# A minibinder against Mytilus NADPH2:quinone reductase

Let's begin with a methionine. It sits in a loop of our target, NADPH2:quinone reductase from Mytilus, offering a flexible, nonpolar side chain for a binder to lean on. Every structure and binding outcome here was computed, and none has been tested by experiment.

Target sequence: MQRLARLTQVIISEARRTMFTAAVCTEICKPLEFQQKKDHGLSPFDDEVLLSVKYCGINFADILVCQGKYQSSIPVPFTPGTEVTGIVQEVGKNVKTLKKGDKVVSLIMSGGFSTHCIAPEVFTWKLPSSVDLRAGAGLVVNYGTAYLALTRKANLQQGESVLVTAAAGGTGLAAVEIASKVFKSKHVIAACGGPEKGNIAKSKGATDVIDYKQEKLRNRIKDITGGDGVDVVFDPVGGDMFLDCVKSLAREGRILTIGYASGKIPSIPANLLLLKSGSAMGLFWGEYRIMNTPVFLKSVEDVLEQTRLGNITPHIGKEFPLNKINEAFQYVMGRGSTGKVVISMDRQESNL

Starting binder, 89 residues in three helices: MEEEEKNKEWQELYRKLEDLYERIRAFRRYVRDSGSGGSEASKKELRELREEVDRLIKKYYELMDDGTISYKVLFLLGYVSYEMRKMAR

Predicted structure:
Amino acid sequence: MQRLARLTQVIISEARRTMFTAAVCTEICKPLEFQQKKDHGLSPFDDEVLLSVKYCGINFADILVCQGKYQSSIPVPFTPGTEVTGIVQEVGKNVKTLKKGDKVVSLIMSGGFSTHCIAPEVFTWKLPSSVDLRAGAGLVVNYGTAYLALTRKANLQQGESVLVTAAAGGTGLAAVEIASKVFKSKHVIAACGGPEKGNIAKSKGATDVIDYKQEKLRNRIKDITGGDGVDVVFDPVGGDMFLDCVKSLAREGRILTIGYASGKIPSIPANLLLLKSGSAMGLFWGEYRIMNTPVFLKSVEDVLEQTRLGNITPHIGKEFPLNKINEAFQYVMGRGSTGKVVISMDRQESNL
Amino acid sequence: MEEEEKNKEWQELYRKLEDLYERIRAFRRYVRDSGSGGSEASKKELRELREEVDRLIKKYYELMDDGTISYKVLFLLGYVSYEMRKMAR
């Protein structure tokens, strides 16, 4: 009787630990469905791990795969989410760098907006002890993008000056922190909309803030730099601001096209590049996984090392429980967010 | 109309990548379990897999030429490319 009761309680406890909750896209351009199941049914292949997911970061691509016209190429149903943090629950037989209980960040193909996912060992990294699972969900995509852009593409040197547009956003804030704390840049100029975003950029090491809603970008850069301009522009925005950024380049300055958050792809004025002996370059960090996997992996390893050294502390601007994911998507699409917005899986399971 | 045809091409590429991913993983299991990685049959299969990976990468870049992208295709192709590198010598 007592032995059966203990075995029954162990079985019930393990069944609860495998309870599966996910946000499911059942139809493109419709709200995600919150689904619960008693068993996730996941088993890692030889080079894979099973993660108990604690947080998943919201990247713009996660929204687009559910809502974009060209994203309808992907069969439904599926669970979105590509940047997760969690705890290794099970390892495949060929896994060498991870073990059960490890706290990790992982890049996965899909399934991150759920309590459990399968992750490949190669795109799963142990988190530095300096970063908790919540902050770790803001680490790899934004900081990998900014780090690779500023190192490989811009060749940022100590003592140079950097302008960052949308500087309180995901990649922008990462670029501010890297330029300030890793490269010790002379000027780290954060262009943002409004004083709250400006204060967040200052907290990550911006030396100067420009509120482009209230000020002329070029006039402030001239004043800050004594007329010399900036050596590097990190631009996730594009649009009409792009021309002012090019005009603000120093001699031999480099402008990095990171994205088109404005929705408008700018024309690049070749005459201004000629007159400044400047460069305009693109960086598509995620594609390095195909084009140059060693460079991709190295960028993540370097970001993790800078995190261990205390030079990187991701800003989590807002957190939602999994059952509020559609609200979270609307919040991110509204462009009011700072840093990374994350989905918490544990608040979902608390059911409070 | 043009958007609908583009979506179908992205879907077809995704399906081909799924099939290829399964073939690569099955081949890796076979080579691991049999110890036959150096055989002429295994070398031939590896060449055929590599050629198909290269063809699908080329198609991916052709589809991107007008500035469109499928992020799910991008992610799956990253996995496929990694699996092939693990097989390369």

That methionine was the target's Met109. The binder's third helix lay against it and reached across to the target's Phe284 and Ile290, while the first helix presented arginines to the target's acidic Asp46, Asp47 and Glu48. Each candidate was made from, and compared with, the best design so far, which I'll call the reference.

## K72R

With K72R, in the binder's third helix, computed binding stayed about level. Lys72 had rested against the target's Ile74, and arginine kept that contact while also reaching the target's Val65. Both side chains carry a positive charge on a long nonpolar stem, which may explain why either served. The reference kept its lysine.

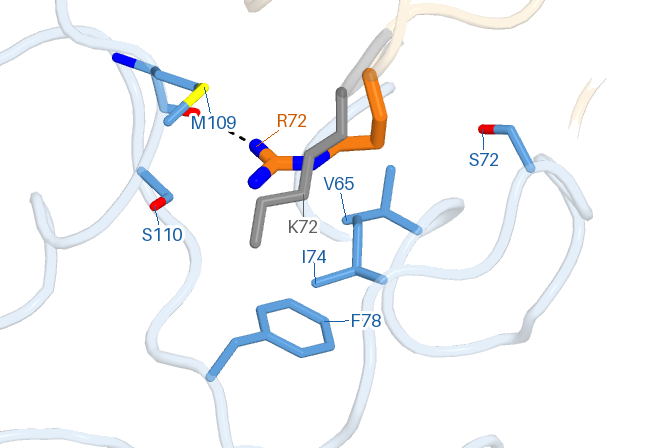
K72R near the target's Val65, Ile74 and Met109, with the old side chain gray, the new one orange and target residues blue. Here and below, any dashes link polar atoms that lie close in one sampled model; only those that persist from model to model count as bonds in the text.

## Y71K, F75L and Y79K

Next came Y71K, F75L and Y79K together, and computed binding fell sharply. These aromatic residues had lined the binder's third helix. Tyr71 had touched the target's Ala61, Leu64 and Phe284, Phe75 its Thr82 and Met109, and Tyr79 its Met109, Pro120 and Phe123.

The candidate could not be placed reliably, so we have no new contacts to inspect. Removing the rings and bringing charges onto a largely nonpolar surface was plausibly too costly, but we cannot single out one mutation. All three were dropped.

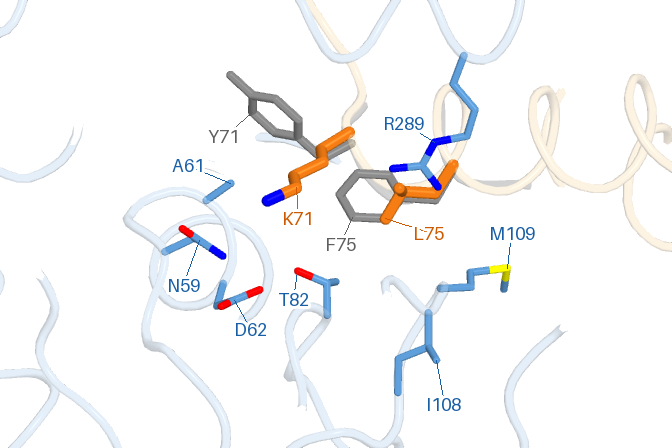
Y71K and F75L beside the target's Ala61, Thr82, Ile108 and Met109.

## R25N

R25N, in the first helix, left computed binding essentially unchanged. Arg25 had lain against the target's Phe45 and formed a salt bridge with its Glu48. The shorter, neutral asparagine only grazed Phe45, while the binder's Tyr21 gained a hydrogen bond to Glu48, perhaps compensating. The reference stood.

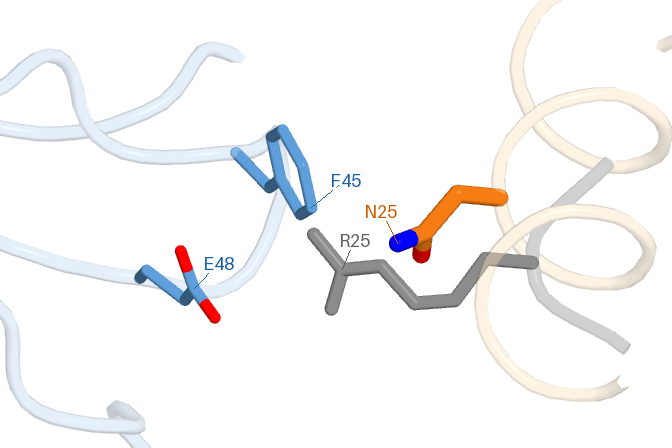
R25N with the target's Phe45 and Glu48.

## R29N

One turn along that helix, R29N also made little difference to computed binding. Arg29 had leaned on the target's Phe45, whereas asparagine just brushed its Asp46. Other contacts shifted in both directions, and this arginine seemed dispensable on its own. The mutation was not kept.

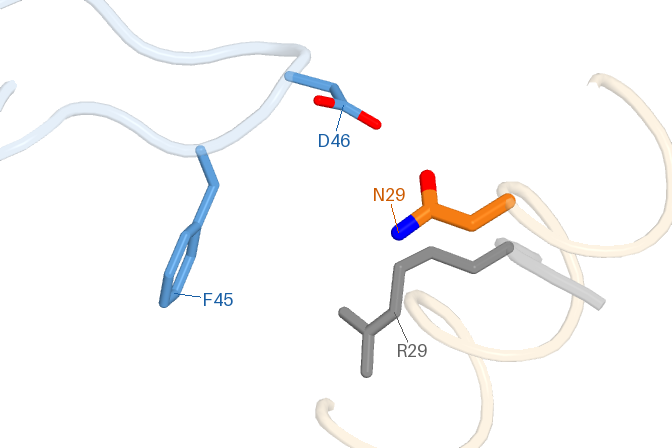
R29N with the target's Phe45 and Asp46.

## T68V, L76V and Y82A

Combining T68V, L76V and Y82A moved computed binding neither clearly up nor down. In the loop before the binder's third helix, Thr68 had touched the target's Tyr70, and valine there merely skimmed its Gln71. Within the helix, Val76 preserved the leucine's contact with the target's Met109. Ala82 still met the target's Val122, as the tyrosine had, and added its Phe123.

Smaller side chains apparently sufficed at those two helical positions, although opposing effects could have cancelled. None was carried forward.

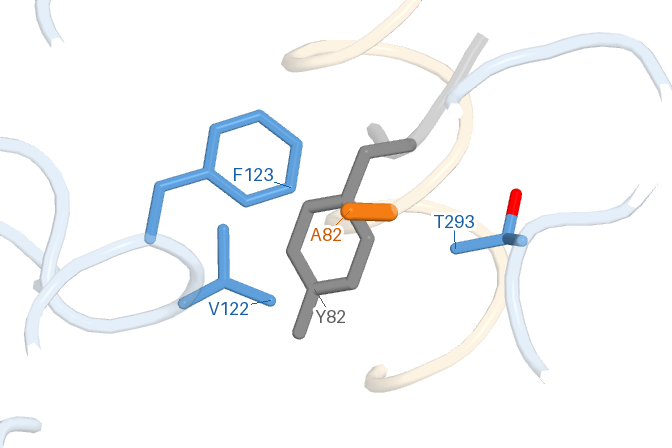
Y82A near the target's Val122, Phe123 and Thr293.

## Y14F

Computed binding went up with Y14F, in the first helix. Tyr14 had sat against the target's Pro75, but phenylalanine settled on its Met109. The binder's Phe75 also gained the target's Leu107 and Ile108, while some polar contacts elsewhere disappeared.

Losing the hydroxyl may have let the ring nestle more comfortably among nonpolar groups. Yet tyrosine had made the same move to Met109 in the R25N and R29N candidates without benefit, so that contact alone cannot be the explanation. This candidate became the reference.

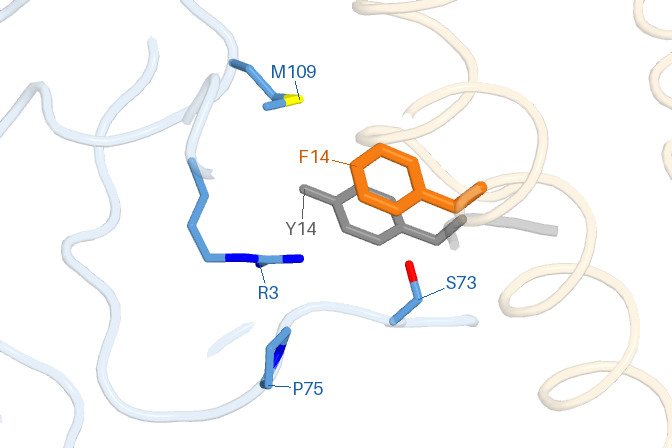
Y14F among the target's Ser73, Pro75 and Met109.

## I24V

For I24V, again in the first helix, computed binding held steady. Neither isoleucine nor valine made a lasting contact with the target, so trimming a methyl group probably mattered little. Nearby, the binder's Arg29 gained a salt bridge to the target's Asp46 and its Arg32 a hydrogen bond to the target's Asn94, with no net advantage. Ile24 stayed.

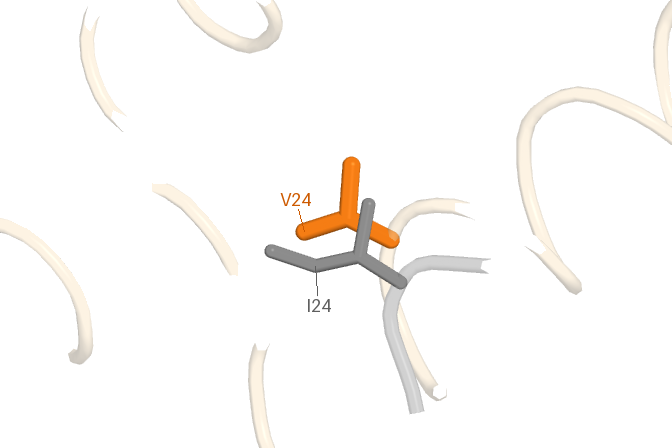
I24V, with no target residue close enough to be drawn.

## F75S, G78D and K86R

F75S, G78D and K86R, all in the third helix, sent computed binding far down. Phe75 had been tucked among the target's Leu107, Ile108, Met109, Pro120 and Phe123. Gly78 had lain just within reach of the target's Arg289 and Ile290, and Lys86 had only faint contact with its Asp47.

No dependable binding arrangement emerged. Serine would leave the nonpolar cluster unfilled, and aspartate would add bulk and charge where glycine had no side chain. Those seem likelier causes than exchanging one positive residue for another, though the effects were not separated. The reference was retained.

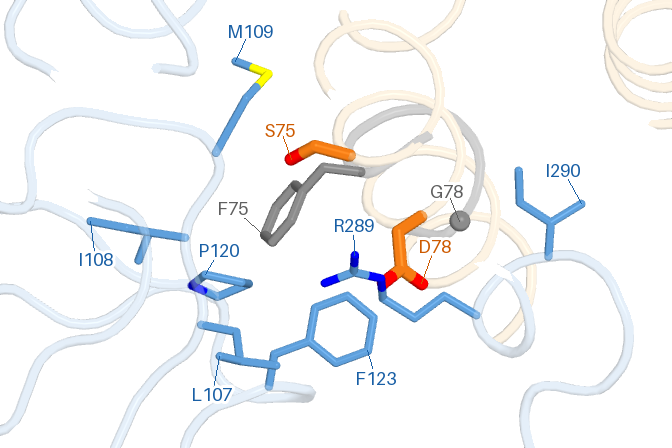
F75S and G78D, laid onto the earlier design's pose, near the target's Leu107, Met109, Phe123, Arg289 and Ile290.

## I69V

I69V, in the loop leading into the third helix, raised computed binding. Isoleucine had touched the target's Phe284, and so did valine. The smaller branched side chain may have suited the loop's shape, but the contacts don't explain the gain. The new reference carried both Y14F and I69V.

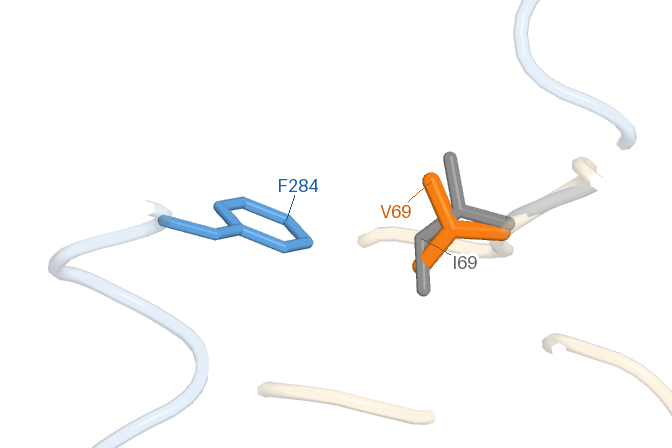
I69V beside the target's Phe284.

## R28N, R29Q and R85E

A steep drop in computed binding followed R28N, R29Q and R85E. In the first helix, Arg28 had formed a salt bridge with the target's Asp47, and Arg29 had rested on its Phe45. In the third, Arg85 had donated a hydrogen bond to the target's Thr293.

The candidate's position on the target was too uncertain to interpret. Removing positive charge beside an acidic loop may have hurt, as may introducing glutamate, which cannot donate that hydrogen bond. Since R29N had been tolerated, I suspect positions 28 and 85 more, without proof. The set was discarded.

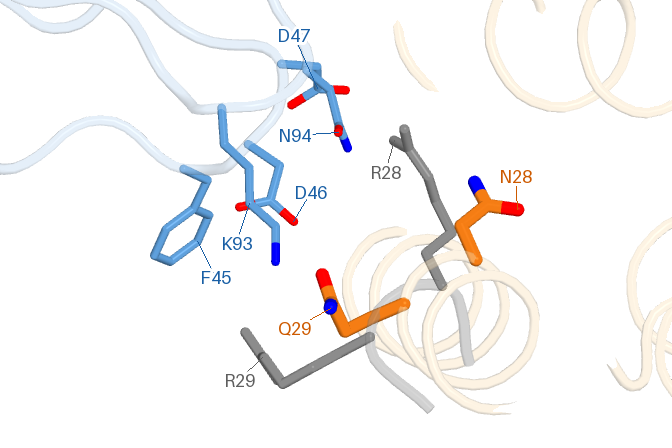
R28N and R29Q near the target's Phe45, Asp46 and Asp47.

## L74M, E83L and K86R

With L74M, E83L and K86R in the third helix, computed binding rose substantially. Leu74 had touched the target's Phe284, Gly286 and Glu287. The longer, more flexible methionine kept those and reached its Ile290. Glu83 had sat close to the target's Asp47, negative against negative, and leucine replaced that pairing with an uncharged contact. The binder's Tyr79 also gained a hydrogen bond to the backbone of Asp47.

Position 86 looked less favorable: lysine had been able to bridge to Asp47, whereas arginine lay near the target's positively charged Lys96. Closer packing and relief of repulsion could have outweighed this, but no mutation earned individual credit. All three entered the reference.

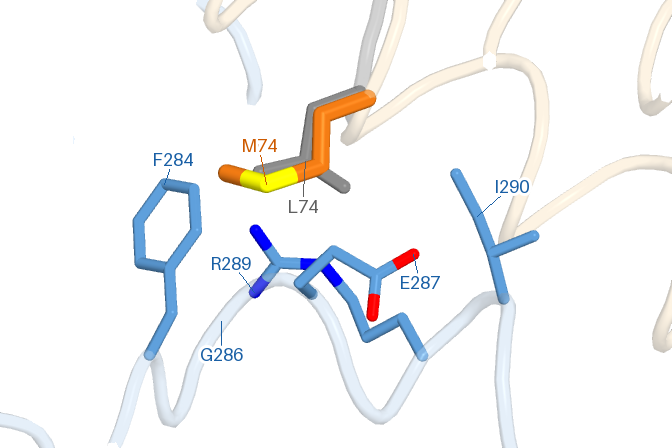
L74M with the target's Phe284, Gly286, Glu287 and Ile290.

## S70D

S70D, in the binder's loop, produced no clear change in computed binding. Serine had hardly reached the target's Tyr70 and Gln71. Aspartate pressed against the target's Gln71 and Ser72 and hydrogen bonded to both the backbone and side chain of its Ser73. New hydrogen bonds must repay the cost of displacing water, and these may only have broken even. Serine remained.

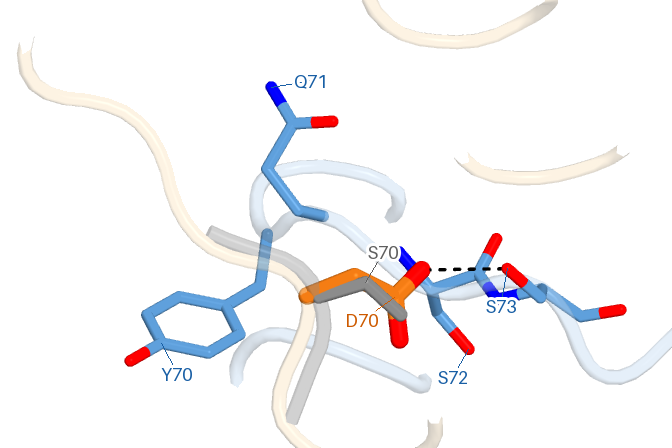
S70D alongside the target's Tyr70, Gln71, Ser72 and Ser73.

## Y71L

Computed binding was much the same after Y71L, at the start of the third helix. The binder's Tyr71 had touched the target's Ala61, Tyr70 and Phe284, and leucine retained only Tyr70. The binder's Val69 picked up that same target residue, possibly offsetting the loss. An aromatic ring therefore seemed optional here, at least with a nonpolar replacement. The reference did not change.

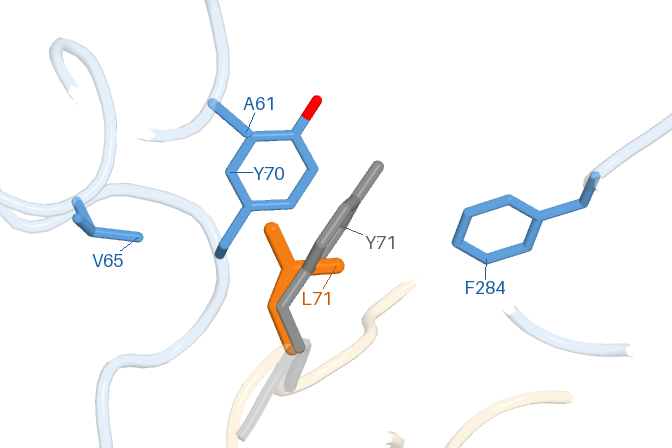
Y71L among the target's Ala61, Val65, Tyr70 and Phe284.

## The resulting design

The best design overall carried Y14F, I69V, L74M, E83L and K86R. Its computed binding was far above that of the start, and its interface was predicted with confidence.

Final sequence: MEEEEKNKEWQELFRKLEDLYERIRAFRRYVRDSGSGGSEASKKELRELREEVDRLIKKYYELMDDGTVSYKVMFLLGYVSYLMRRMAR

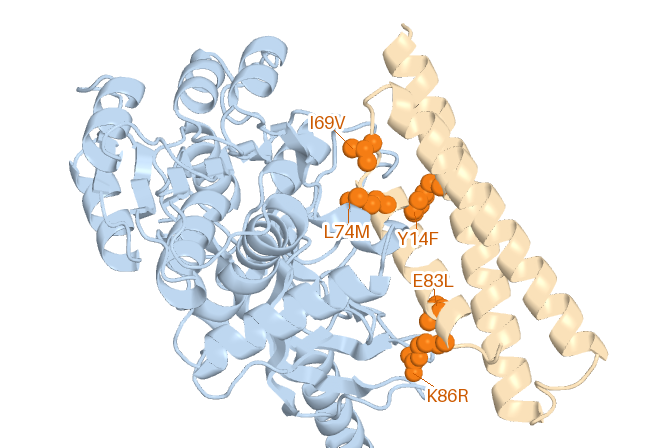
The whole final complex, with the target pale blue, the binder pale orange and the side chains that differ from the start as orange spheres.

## What this target wants

The predictions favor a nonpolar center. Around the target's Met109, Pro120 and Phe123, that means phenylalanine at binder positions 14 and 75 and tyrosine at 79. Toward the target's Phe284 and Ile290, it means valine at 69 and a long nonpolar side chain such as methionine at 74. Position 71 accepted either tyrosine or leucine.

At the rim, the models favor keeping the binder's Arg28 and Arg32 facing the target's Asp47 and Asp46, an uncharged residue at 83, and a hydrogen bond donor at 85 for the target's Thr293. Binder positions 24, 25, 29, 70 and 72 tolerated the single mutations tried.

The predictions argue against putting charged or small polar side chains into the center of the third helix, and against removing several rim arginines at once. Those warnings, like the preferences at 74, 75, 79, 28, 83 and 85, rest on combined mutations, and Arg32 was never varied.